The target is stage III sporulation protein AG from Eubacteriales, possibly a single domain of it: MSGNSCVSTEYERQLGKELAEILEQMEGVGAVKVMLTLSEKKEGGSSFYESGNLPKVSGVLVVAQGGENPGIKQKILEAVEALFQIESHKISIVKKKP

The starting binder is an antibody Fv, made of a heavy and a light variable domain: VH: QVQLQESGPGLVKPSETLSLTCTVSGFSDSTNYWHWVRQAPGKGLEWLGVISGGGGTDYNTPFTSRLTISVDTSKNQFSLKLSSVTAADTAVYYCARQRGLTIDHWGQGTLVTVSS VL: EIVLTQSPDFQSVTPKEKVTITCRASQSGFTSIHWYQQKPDQSPKLLIKHASFLVSGIPSRFSGSGSGTDFTLTINSLEAEDAATYYCQQGSLYTTTFGQGTKLEIK

Computed backbone of the complex, before any changes:
């Protein structure tokens, strides 16, 4: 069993699924897949820092039917920025093949 | 079905530390975040803070100097300590589960009264 | 830091009426808004998630709508059991805040 990546991947998958469901309800957005990554959980190790921090979203890829439309892309970008408190350069939105 | 149950003393003296424990059962995945929320008599809901299963925390700004939330995964418990309490801290204290992006289950709440 | 303002604070309502409660966020942008029902001496109960998604098991007379800064909870054909206080809640991944609440009483 792969160790650390299994736990992070589970959180990431569940958050991604929930975001995809929300985005699919937006006008002009069809099927959506989301992949996201969480940052390392700590600012430092237990040896010289306090105990852990909540993970932060460090990157989001949105693959969406309708995601090639500039207006829709902008709305998706704004939603992801607000929900995850993440800068726009860490968000990628691309067209999903039918 | 997830269940949450608050426990702890119902009466705390001013200037002392309020300490509560939430016992959780009926969950099977690791994507949960655990919240404390309180409600003063006749008032609205006030978010206190959150903890992950790994021990990472975030606190509502007014409470950052007085509030500590901790987790004991071996007992399926998370706890609240609020130091230097006053009568203004009298409230029903709820623990709650966040799954993904949504708080979807709440404990029954426990009233804590701060009085001499 | 987002402040949620609900309107009205209190409403006395008649059964079978359509009831509308609003929640306004102090900052624009997409945020996840959820609606909770709290009956006297009970814990809050999630009704609507992400503005418009009705939670399984909640009666279809409840609905939610809105985007940006303005959100609405609607109860079509109010029933006596709907007398409660209703809260909107905004959450990003970890942080959250609640509106001040809207109390509904039956006339």
């Amino acid at each position: 069993m792969s160790g650390n990546s299994c736990v992070s991947t589970e959180y990431e998958r569940q958050l991604g699924k929930e975001l995809a469901e929300i985005l699919e309800q937006m006008e002009g957005v069809g099927a959506v897949k989301v992949m996201l990554t969480l940052s390392e959980k700590k600012e430092g190790g237990s040896s010289f820092y306090e105990s852990g921090n909540l993970p932060k979203v460090s990157g989001v890829l949105v693959v969406a039917q309708g995601g090639e439309n500039p207006g829709i892309k902008q709305k998706i970008l704004e939603a992801v920025e607000a929900l995850f408190q993440i800068e726009s350069h860490k968000i990628s939105i691309v067209k999903k093949k039918p | 079905q997830v269940q949450l149950q608050e426990s702890g003393p119902g009466l705390v003296k001013p200037s002392e530390t309020l300490s509560l424990t939430c016992t959780v059962s009926g969950f099977s995945d690791s994507t949960n975040y655990w919240h404390w929320v309180r409600q003063a008599p006749g008032k609205g809901l006030e978010w206190l803070g959150v903890i992950s299963g790994g021990g990472g925390t975030d606190y509502n700004t007014p409470f950052t100097s007085r509030l500590t939330i901790s987790v004991d995964t071996s007992k399926n418990q998370f706890s609240l300590k609020l130091s230097s309490v006053t009568a203004a801290d009298t409230a029903v204290y709820y623990c709650a589960r966040q799954r993904g992006l949504t708080i979807d289950h709440w404990g029954q709440g426990t009233l804590v009264t701060v009085s001499s | 830091e987002i402040v949620l303002t609900q309107s009205p604070d209190f409403q006395s309502v008649t059964p079978k009426e359509k009831v509308t409660i609003t929640c306004r966020a102090s900052q624009s942008g997409f945020t996840s808004i959820h609606w909770y029902q709290q009956k006297p001496d009970q814990s809050p109960k999630l009704l609507i998630k992400h503005a418009s998604f009705l939670v399984s098991g909640i009666p279809s007379r409840f609905s939610g709508s809105g985007s940006g800064t303005d959100f609405t909870l609607t109860i079509n054909s109010l029933e006596a059991e709907d007398a409660a206080t209703y809260y909107c809640q905004q959450g990003s991944l970890y942080t959250t805040t609640f509106g001040q609440g809207t109390k509904l009483e039956i006339k």

The site combines helices and loops. One helical stretch presents hydrophobic Tyr11, Leu15 and Ile22 among polar Glu18, Glu21 and Gln25. Another supplies Ala79, Ala82, Leu83 and Phe84, and a loop adds Gly52, Asn53, Leu54 and Pro55.

Binder residues carry the prefix H: for the heavy chain or L: for the light chain, while target residues have none. Numbering runs sequentially along each chain. All structures and outcomes described here are computed predictions, untested at the bench.

## Design 1: L:Ser32

The first replacement is L:serine 32 to leucine, in CDR-L1. The serine only grazes Leu83 of the target.

This change is predicted to boost binding greatly, and it becomes part of the best design so far. L:Leu32 rests against Ile22 and Leu83, while L:Phe30 and L:Ser92 also gain contact with Leu83. The leucine probably fills a hydrophobic space for which serine is too short and too polar.

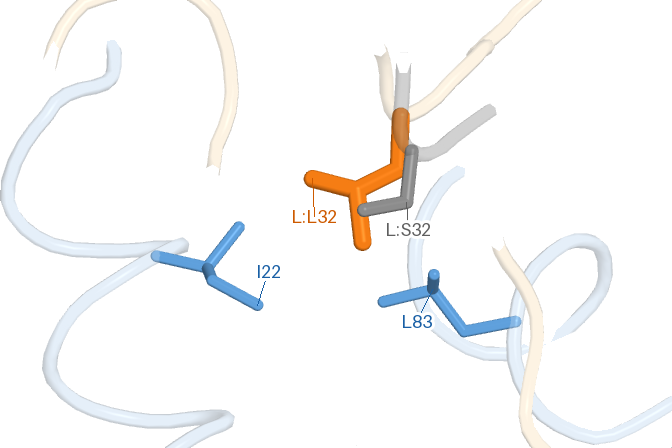
L:serine 32 to leucine beside Ile22 and Leu83, with the old side chain in gray, the new one in orange and target residues in blue. Throughout, dashed lines are the polar contacts of just the one model drawn; the text follows the consensus of the predictions, so the two can differ.

## Design 2: L:Phe53 and L:Leu93

This design combines L:phenylalanine 53 to isoleucine with L:leucine 93 to serine. The phenylalanine, in CDR-L2, lies against Glu21 and Gln25. The leucine, in CDR-L3, contacts Leu15 and Phe84 and shares a backbone hydrogen bond with Leu83.

The pair is predicted to impair binding and is dropped. L:Ser93 keeps the backbone bond and Phe84 but loses Leu15, and L:Ile53 retains only Gln25. Elsewhere, L:Ser52 gains a hydrogen bond to Gln25 and H:Thr102 loses its bond to Glu18. Reduced hydrophobic cover is a plausible cause, though either replacement could be responsible.

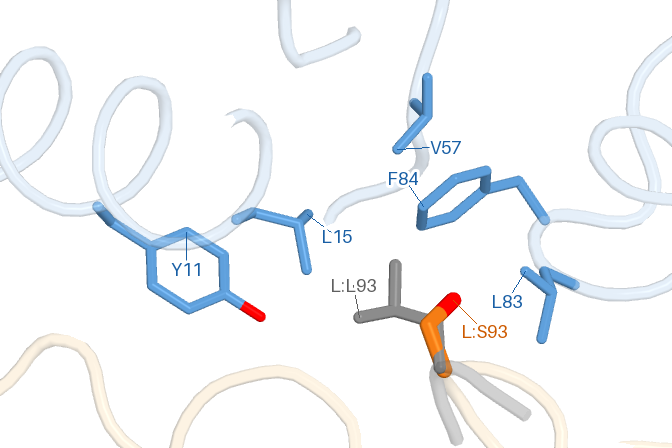
L:leucine 93 to serine, with target Leu15, Leu83 and Phe84.

## Design 3: L:Phe30 and L:Tyr94

The replacements are L:phenylalanine 30 to glycine and L:tyrosine 94 to serine. The phenylalanine spans Ile22, Ala79, Ala82 and Leu83. The tyrosine lies on Leu54 and Pro55 and forms a hydrogen bond with the Pro55 backbone.

Binding is predicted to diminish sharply, so neither is kept. The antibody can no longer be placed reliably on the target. Removing both rings probably takes away support on the helices and the loop at once.

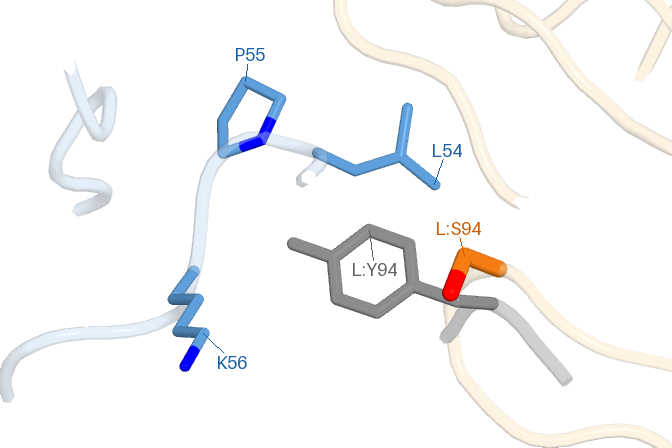
L:tyrosine 94 to serine, with target Leu54, Pro55 and Lys56.

## Design 4: L:Phe30

Here L:phenylalanine 30 to glycine is made alone, at the ring that contacts Ile22, Ala79, Ala82 and Leu83.

By itself it is predicted to impair binding severely, and it is discarded. Glycine only brushes Ala79, the antibody shifts, and contacts with Ile22 and Glu18 are lost at other positions. The ring therefore seems to help seat its neighbors as well as bury hydrophobic surface.

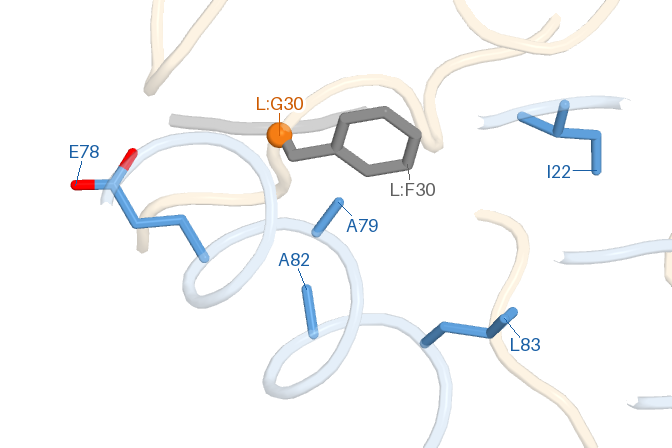
L:phenylalanine 30 to glycine, with target Ile22, Ala79, Ala82 and Leu83.

## Design 5: H:Gly54 and L:Leu93

H:glycine 54 to asparagine, in CDR-H2, accompanies L:leucine 93 to phenylalanine. The glycine backbone forms a hydrogen bond with Lys42, and the leucine meets Leu15, Phe84 and the Leu83 backbone.

Predicted binding is essentially unchanged, and the best design so far stands. H:Asn54 trades Lys42 for Pro55. L:Phe93 keeps the leucine's contacts and also reaches Tyr11, Leu38 and Val57. This pocket appears to accept a larger hydrophobic group, but wider contact brings the pair no net benefit.

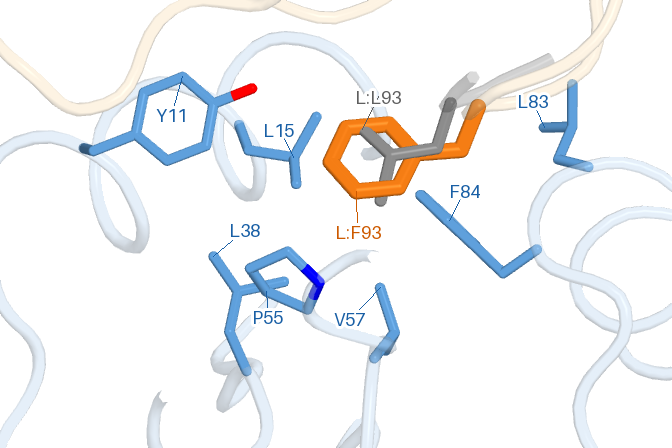
L:leucine 93 to phenylalanine, with target Tyr11, Leu15, Leu38, Val57 and Phe84.

## Design 6: H:Leu101

In CDR-H3, the replacement is H:leucine 101 to asparagine. The leucine sits against Leu15, Glu18 and Leu83, and its backbone forms a hydrogen bond with Glu18.

The change is predicted to diminish binding greatly and is not retained. No dependable bound arrangement emerges. Asparagine is close to leucine in size, so the likely problem is polarity: its amide would give up water to enter largely hydrophobic surroundings.

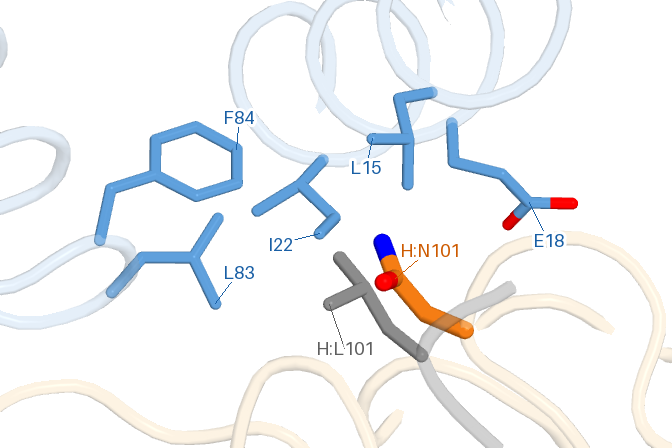
H:leucine 101 to asparagine, with target Leu15, Glu18 and Leu83.

## Design 7: L:Phe53 and L:Ser92

This design makes L:phenylalanine 53 to arginine and L:serine 92 to asparagine. The phenylalanine contacts Glu21 and Gln25, and the serine contacts Leu83.

Together they are predicted to improve binding, and both are carried forward. L:Arg53 forms a salt bridge with Glu21, L:Asn92 stays on Leu83, and L:Ser52 gains a hydrogen bond to Gln25. A positive charge plausibly suits this acidic patch better than a ring does, although the two replacements are not assessed separately.

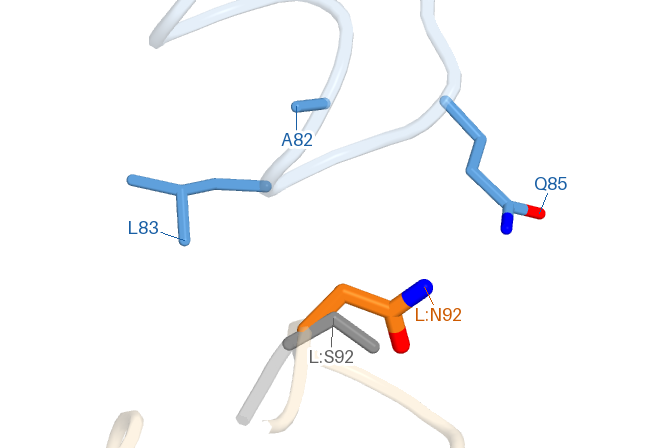
L:serine 92 to asparagine, with target Ala82, Leu83 and Gln85.

## Design 8: H:Val50 and L:Tyr94

Next come H:valine 50 to lysine and L:tyrosine 94 to tryptophan. The valine, in CDR-H2, just reaches Leu54, while the tyrosine rests on Leu54 and bonds to the Pro55 backbone.

The combination is predicted to impair binding severely and is set aside. The lysine finds no stable partner, and the tryptophan lies on Phe84 and Gln85 instead of the loop. The antibody moves, picking up Tyr49 while H:Leu101 and L:Leu93 lose Leu15. A charge near Leu54, a bulkier ring without the hydroxyl, or both may force this shift.

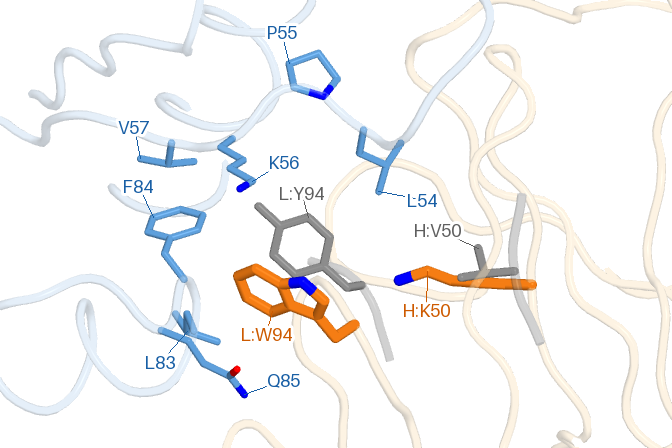
L:tyrosine 94 to tryptophan and H:valine 50 to lysine, with target Leu54, Pro55, Phe84 and Gln85.

## Design 9: L:Leu32 and L:Leu93

L:leucine 32 to serine is paired with L:leucine 93 to serine. The first leucine covers Ile22 and Leu83, and the second covers Leu15 and Phe84.

This is predicted to diminish binding greatly, so both leucines stay. The model settles on no trustworthy placement. Each serine has appeared without the other in a defined complex, which suggests that together they remove more hydrophobic contact than the interface can spare.

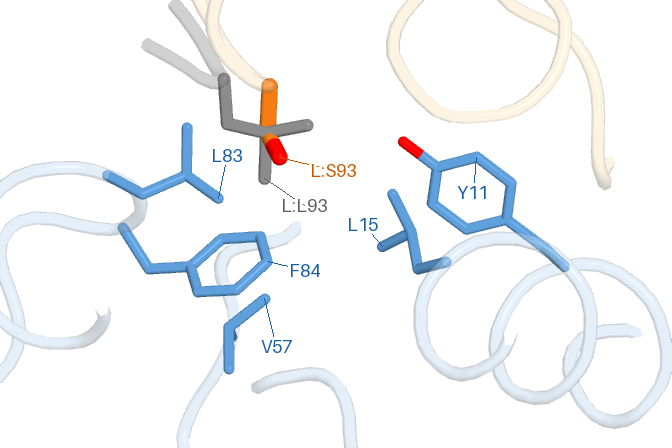
L:leucine 93 to serine, with target Tyr11, Leu15 and Phe84.

## Design 10: L:Phe30 and L:Ser52

The replacements are L:phenylalanine 30 to leucine and L:serine 52 to glycine. The ring bridges Ile22, Ala79, Ala82 and Leu83, and the serine forms a hydrogen bond with Gln25.

They are predicted to impair binding heavily and are dropped. L:Leu30 holds only Ala82, L:Gly52 loses the hydrogen bond, and H:Leu101 leaves Phe84. Leucine probably lacks the reach and flat face of phenylalanine, though the missing serine may share the blame.

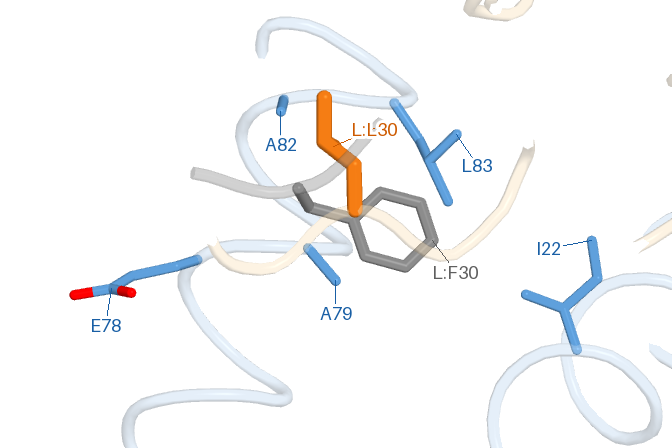
L:phenylalanine 30 to leucine, with target Ile22, Ala79, Ala82 and Leu83.

## Design 11: H:Tyr33 and H:Asp104

This design joins H:tyrosine 33 to leucine, in CDR-H1, with H:aspartate 104 to tyrosine, in CDR-H3. H:Tyr33 forms a hydrogen bond with Tyr11, whereas the aspartate has no lasting contact with the target.

The pair is predicted to boost binding and gives a new best design so far. H:Leu33 rests on Pro55, H:Tyr104 also lacks a stable target partner, and H:Leu101 loses Leu15. Leucine may suit the nonpolar proline ring, but the contacts do not clearly explain the gain or assign it to either replacement.

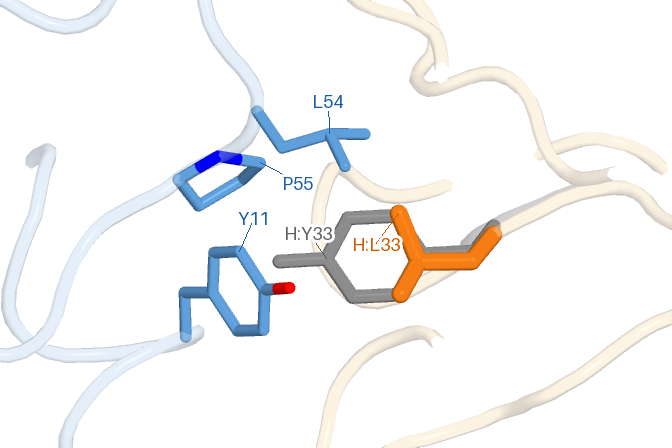
H:tyrosine 33 to leucine, with target Tyr11, Leu54 and Pro55.

## Design 12: H:Thr102

The single replacement is H:threonine 102 to tyrosine, in CDR-H3. The threonine forms a hydrogen bond with Glu18.

It is predicted to diminish binding, so threonine remains. The tyrosine leans on Glu18 without that bond. Contacts appear elsewhere with Tyr11, Leu15 and Gln85, but H:Leu101 loses Leu83 and Phe84. A short hydroxyl-bearing side chain probably meets the carboxylate with less disturbance to its neighbors.

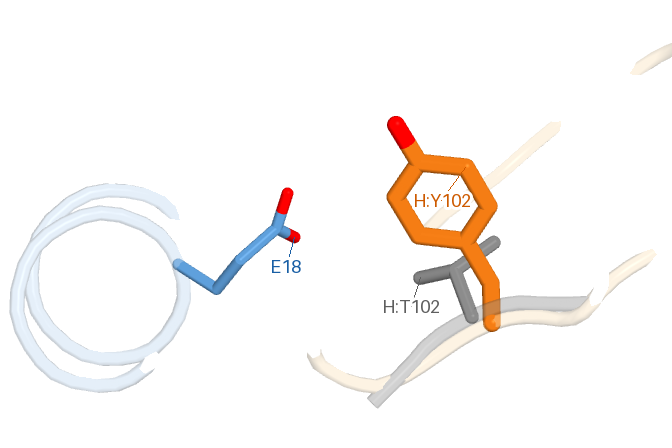
H:threonine 102 to tyrosine, with target Glu18.

## Design 13: H:Gly54 and L:Leu32

H:glycine 54 to alanine comes with L:leucine 32 to tryptophan. The glycine now skims Ser51 and Gly52, and the leucine contacts Ile22 and Leu83.

The design is predicted to impair binding greatly and is not adopted. H:Ala54 grazes Asn53. L:Trp32 keeps the leucine's partners, but L:Phe30 loses those same residues. The large indole may crowd the phenylalanine out of place, though an effect of the alanine cannot be excluded.

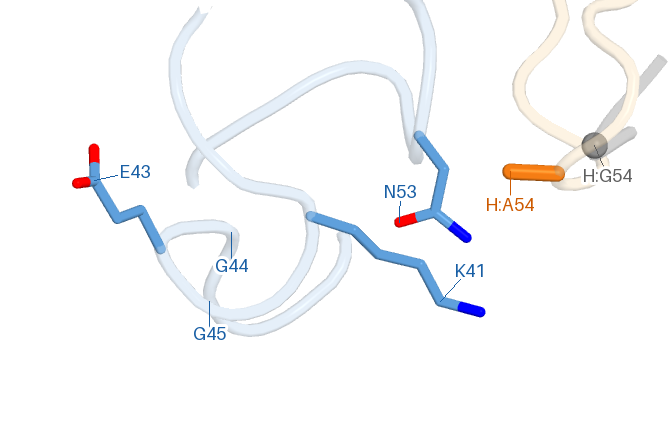
H:glycine 54 to alanine, with target Lys41, Glu43 and Asn53.

## Design 14: L:Phe30

L:phenylalanine 30 to tyrosine adds a hydroxyl to the ring lying among Ile22, Ala79, Ala82 and Leu83.

Binding is predicted to diminish steeply, and phenylalanine is kept. The tyrosine makes only glancing contact with Glu78 and Ala79, and H:Leu101 loses Phe84. The likely reason is that this nonpolar hollow offers the hydroxyl neither room nor a partner.

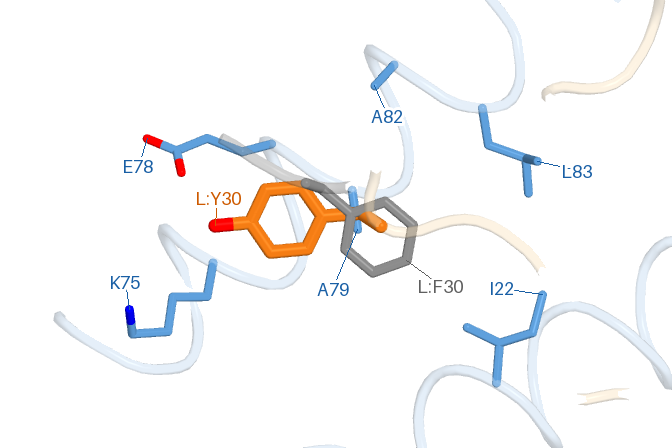
L:phenylalanine 30 to tyrosine, with target Ile22, Glu78, Ala79 and Leu83.

## Design 15: H:Leu33 and H:Gly55

Here the replacements are H:leucine 33 to isoleucine and H:glycine 55 to tyrosine. The leucine rests on Pro55, and the glycine lightly touches Gly52.

The pair is predicted to impair binding and is left behind. H:Ile33 leaves Pro55 and scarcely reaches Tyr11. H:Tyr55 lies along Asn53, Leu54 and Pro55, with backbone hydrogen bonds to Asn53 and Leu54. These added contacts do not account for a loss; isoleucine's different branching or strain from replacing glycine might.

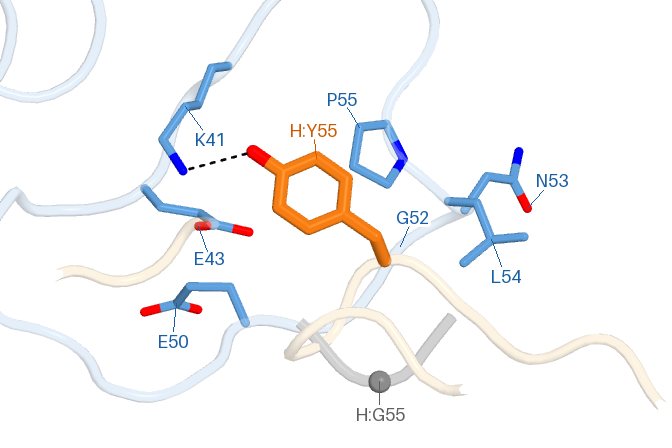
H:glycine 55 to tyrosine near target Asn53, Leu54 and Pro55, with the old binder laid onto the new pose.

## Design 16: H:Gly54

H:glycine 54 to serine is made alone. The glycine has only faint contact with Ser51 and Gly52.

Predicted binding stays about level, and glycine is retained. The serine forms hydrogen bonds with the backbones of Gly52 and Asn53, and H:Ser52 meets Leu54. Such bonds may merely replace those the loop already makes with water.

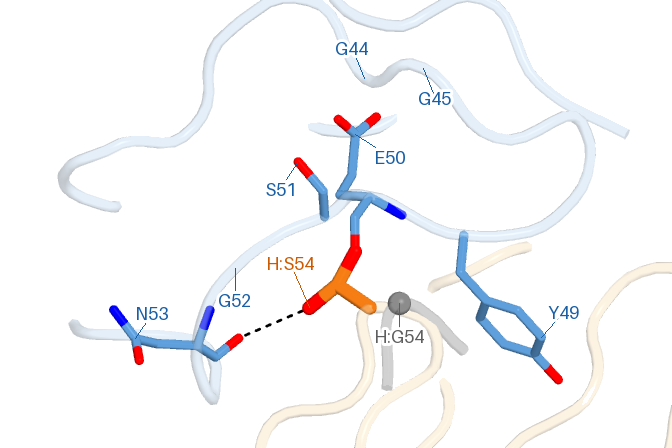
H:glycine 54 to serine, with target Ser51, Gly52 and Asn53.

## Design 17: H:Gly56 and L:Tyr94

H:glycine 56 to isoleucine is combined with L:tyrosine 94 to glycine. H:Gly56 skirts Gly52, Asn53 and Leu54, while the tyrosine covers Leu54 and Pro55 and bonds to the Pro55 backbone.

These changes are predicted to diminish binding, and neither is kept. H:Ile56 settles on Leu54, L:Gly94 hardly reaches it, and the antibody shifts. The isoleucine apparently cannot make up for the tyrosine's ring and hydrogen bond.

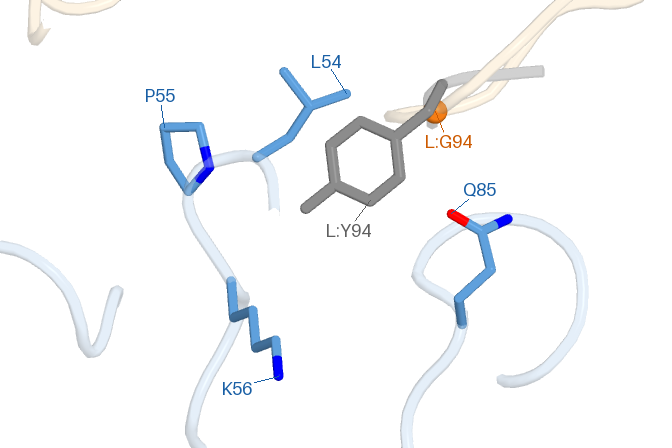
L:tyrosine 94 to glycine, with target Leu54 and Pro55.

## What the predictions favor

The overall best is design 11, which is predicted to improve binding greatly over the start. It carries L:Leu32, L:Arg53, L:Asn92, H:Leu33 and H:Tyr104, and its interface is modelled with confidence.

Its sequence is: VH: QVQLQESGPGLVKPSETLSLTCTVSGFSDSTNLWHWVRQAPGKGLEWLGVISGGGGTDYNTPFTSRLTISVDTSKNQFSLKLSSVTAADTAVYYCARQRGLTIYHWGQGTLVTVSS VL: EIVLTQSPDFQSVTPKEKVTITCRASQSGFTLIHWYQQKPDQSPKLLIKHASRLVSGIPSRFSGSGSGTDFTLTINSLEAEDAATYYCQQGNLYTTTFGQGTKLEIK

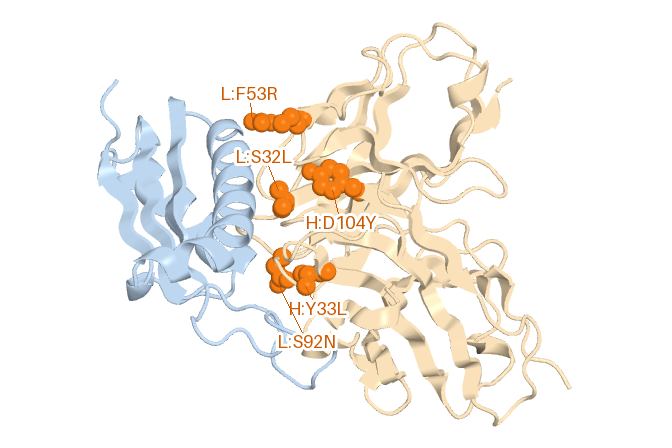
The final complex, with the target in pale blue, the binder in pale orange and side chains that differ from the start as orange spheres.

The predictions favor closely fitted hydrophobic side chains on the helical patch around Ile22, Leu83 and Phe84. The clearest cases, each supported by a single replacement, are L:Phe30, L:Leu32 and H:Leu101. Paired replacements suggest leucine or phenylalanine at L:93, and tyrosine at L:94 to hold Leu54 and Pro55.

Beside this patch, they favor matched polar partners: H:Thr102 and L:His50 at Glu18, L:Arg53 at Glu21 and L:Ser52 at Gln25. The arginine's benefit is seen only within a pair, as is that of H:Leu33 on Pro55. Extra loop contacts from CDR-H2 bring no predicted gain in the designs tried.

They disfavor polar replacements within the hydrophobic patch, even the hydroxyl of tyrosine at L:30, and the loss of the rings at L:30 or L:94. They also argue against tyrosine at H:102 and, less certainly, tryptophan at L:32 or L:94, where added bulk appears to unsettle neighboring contacts.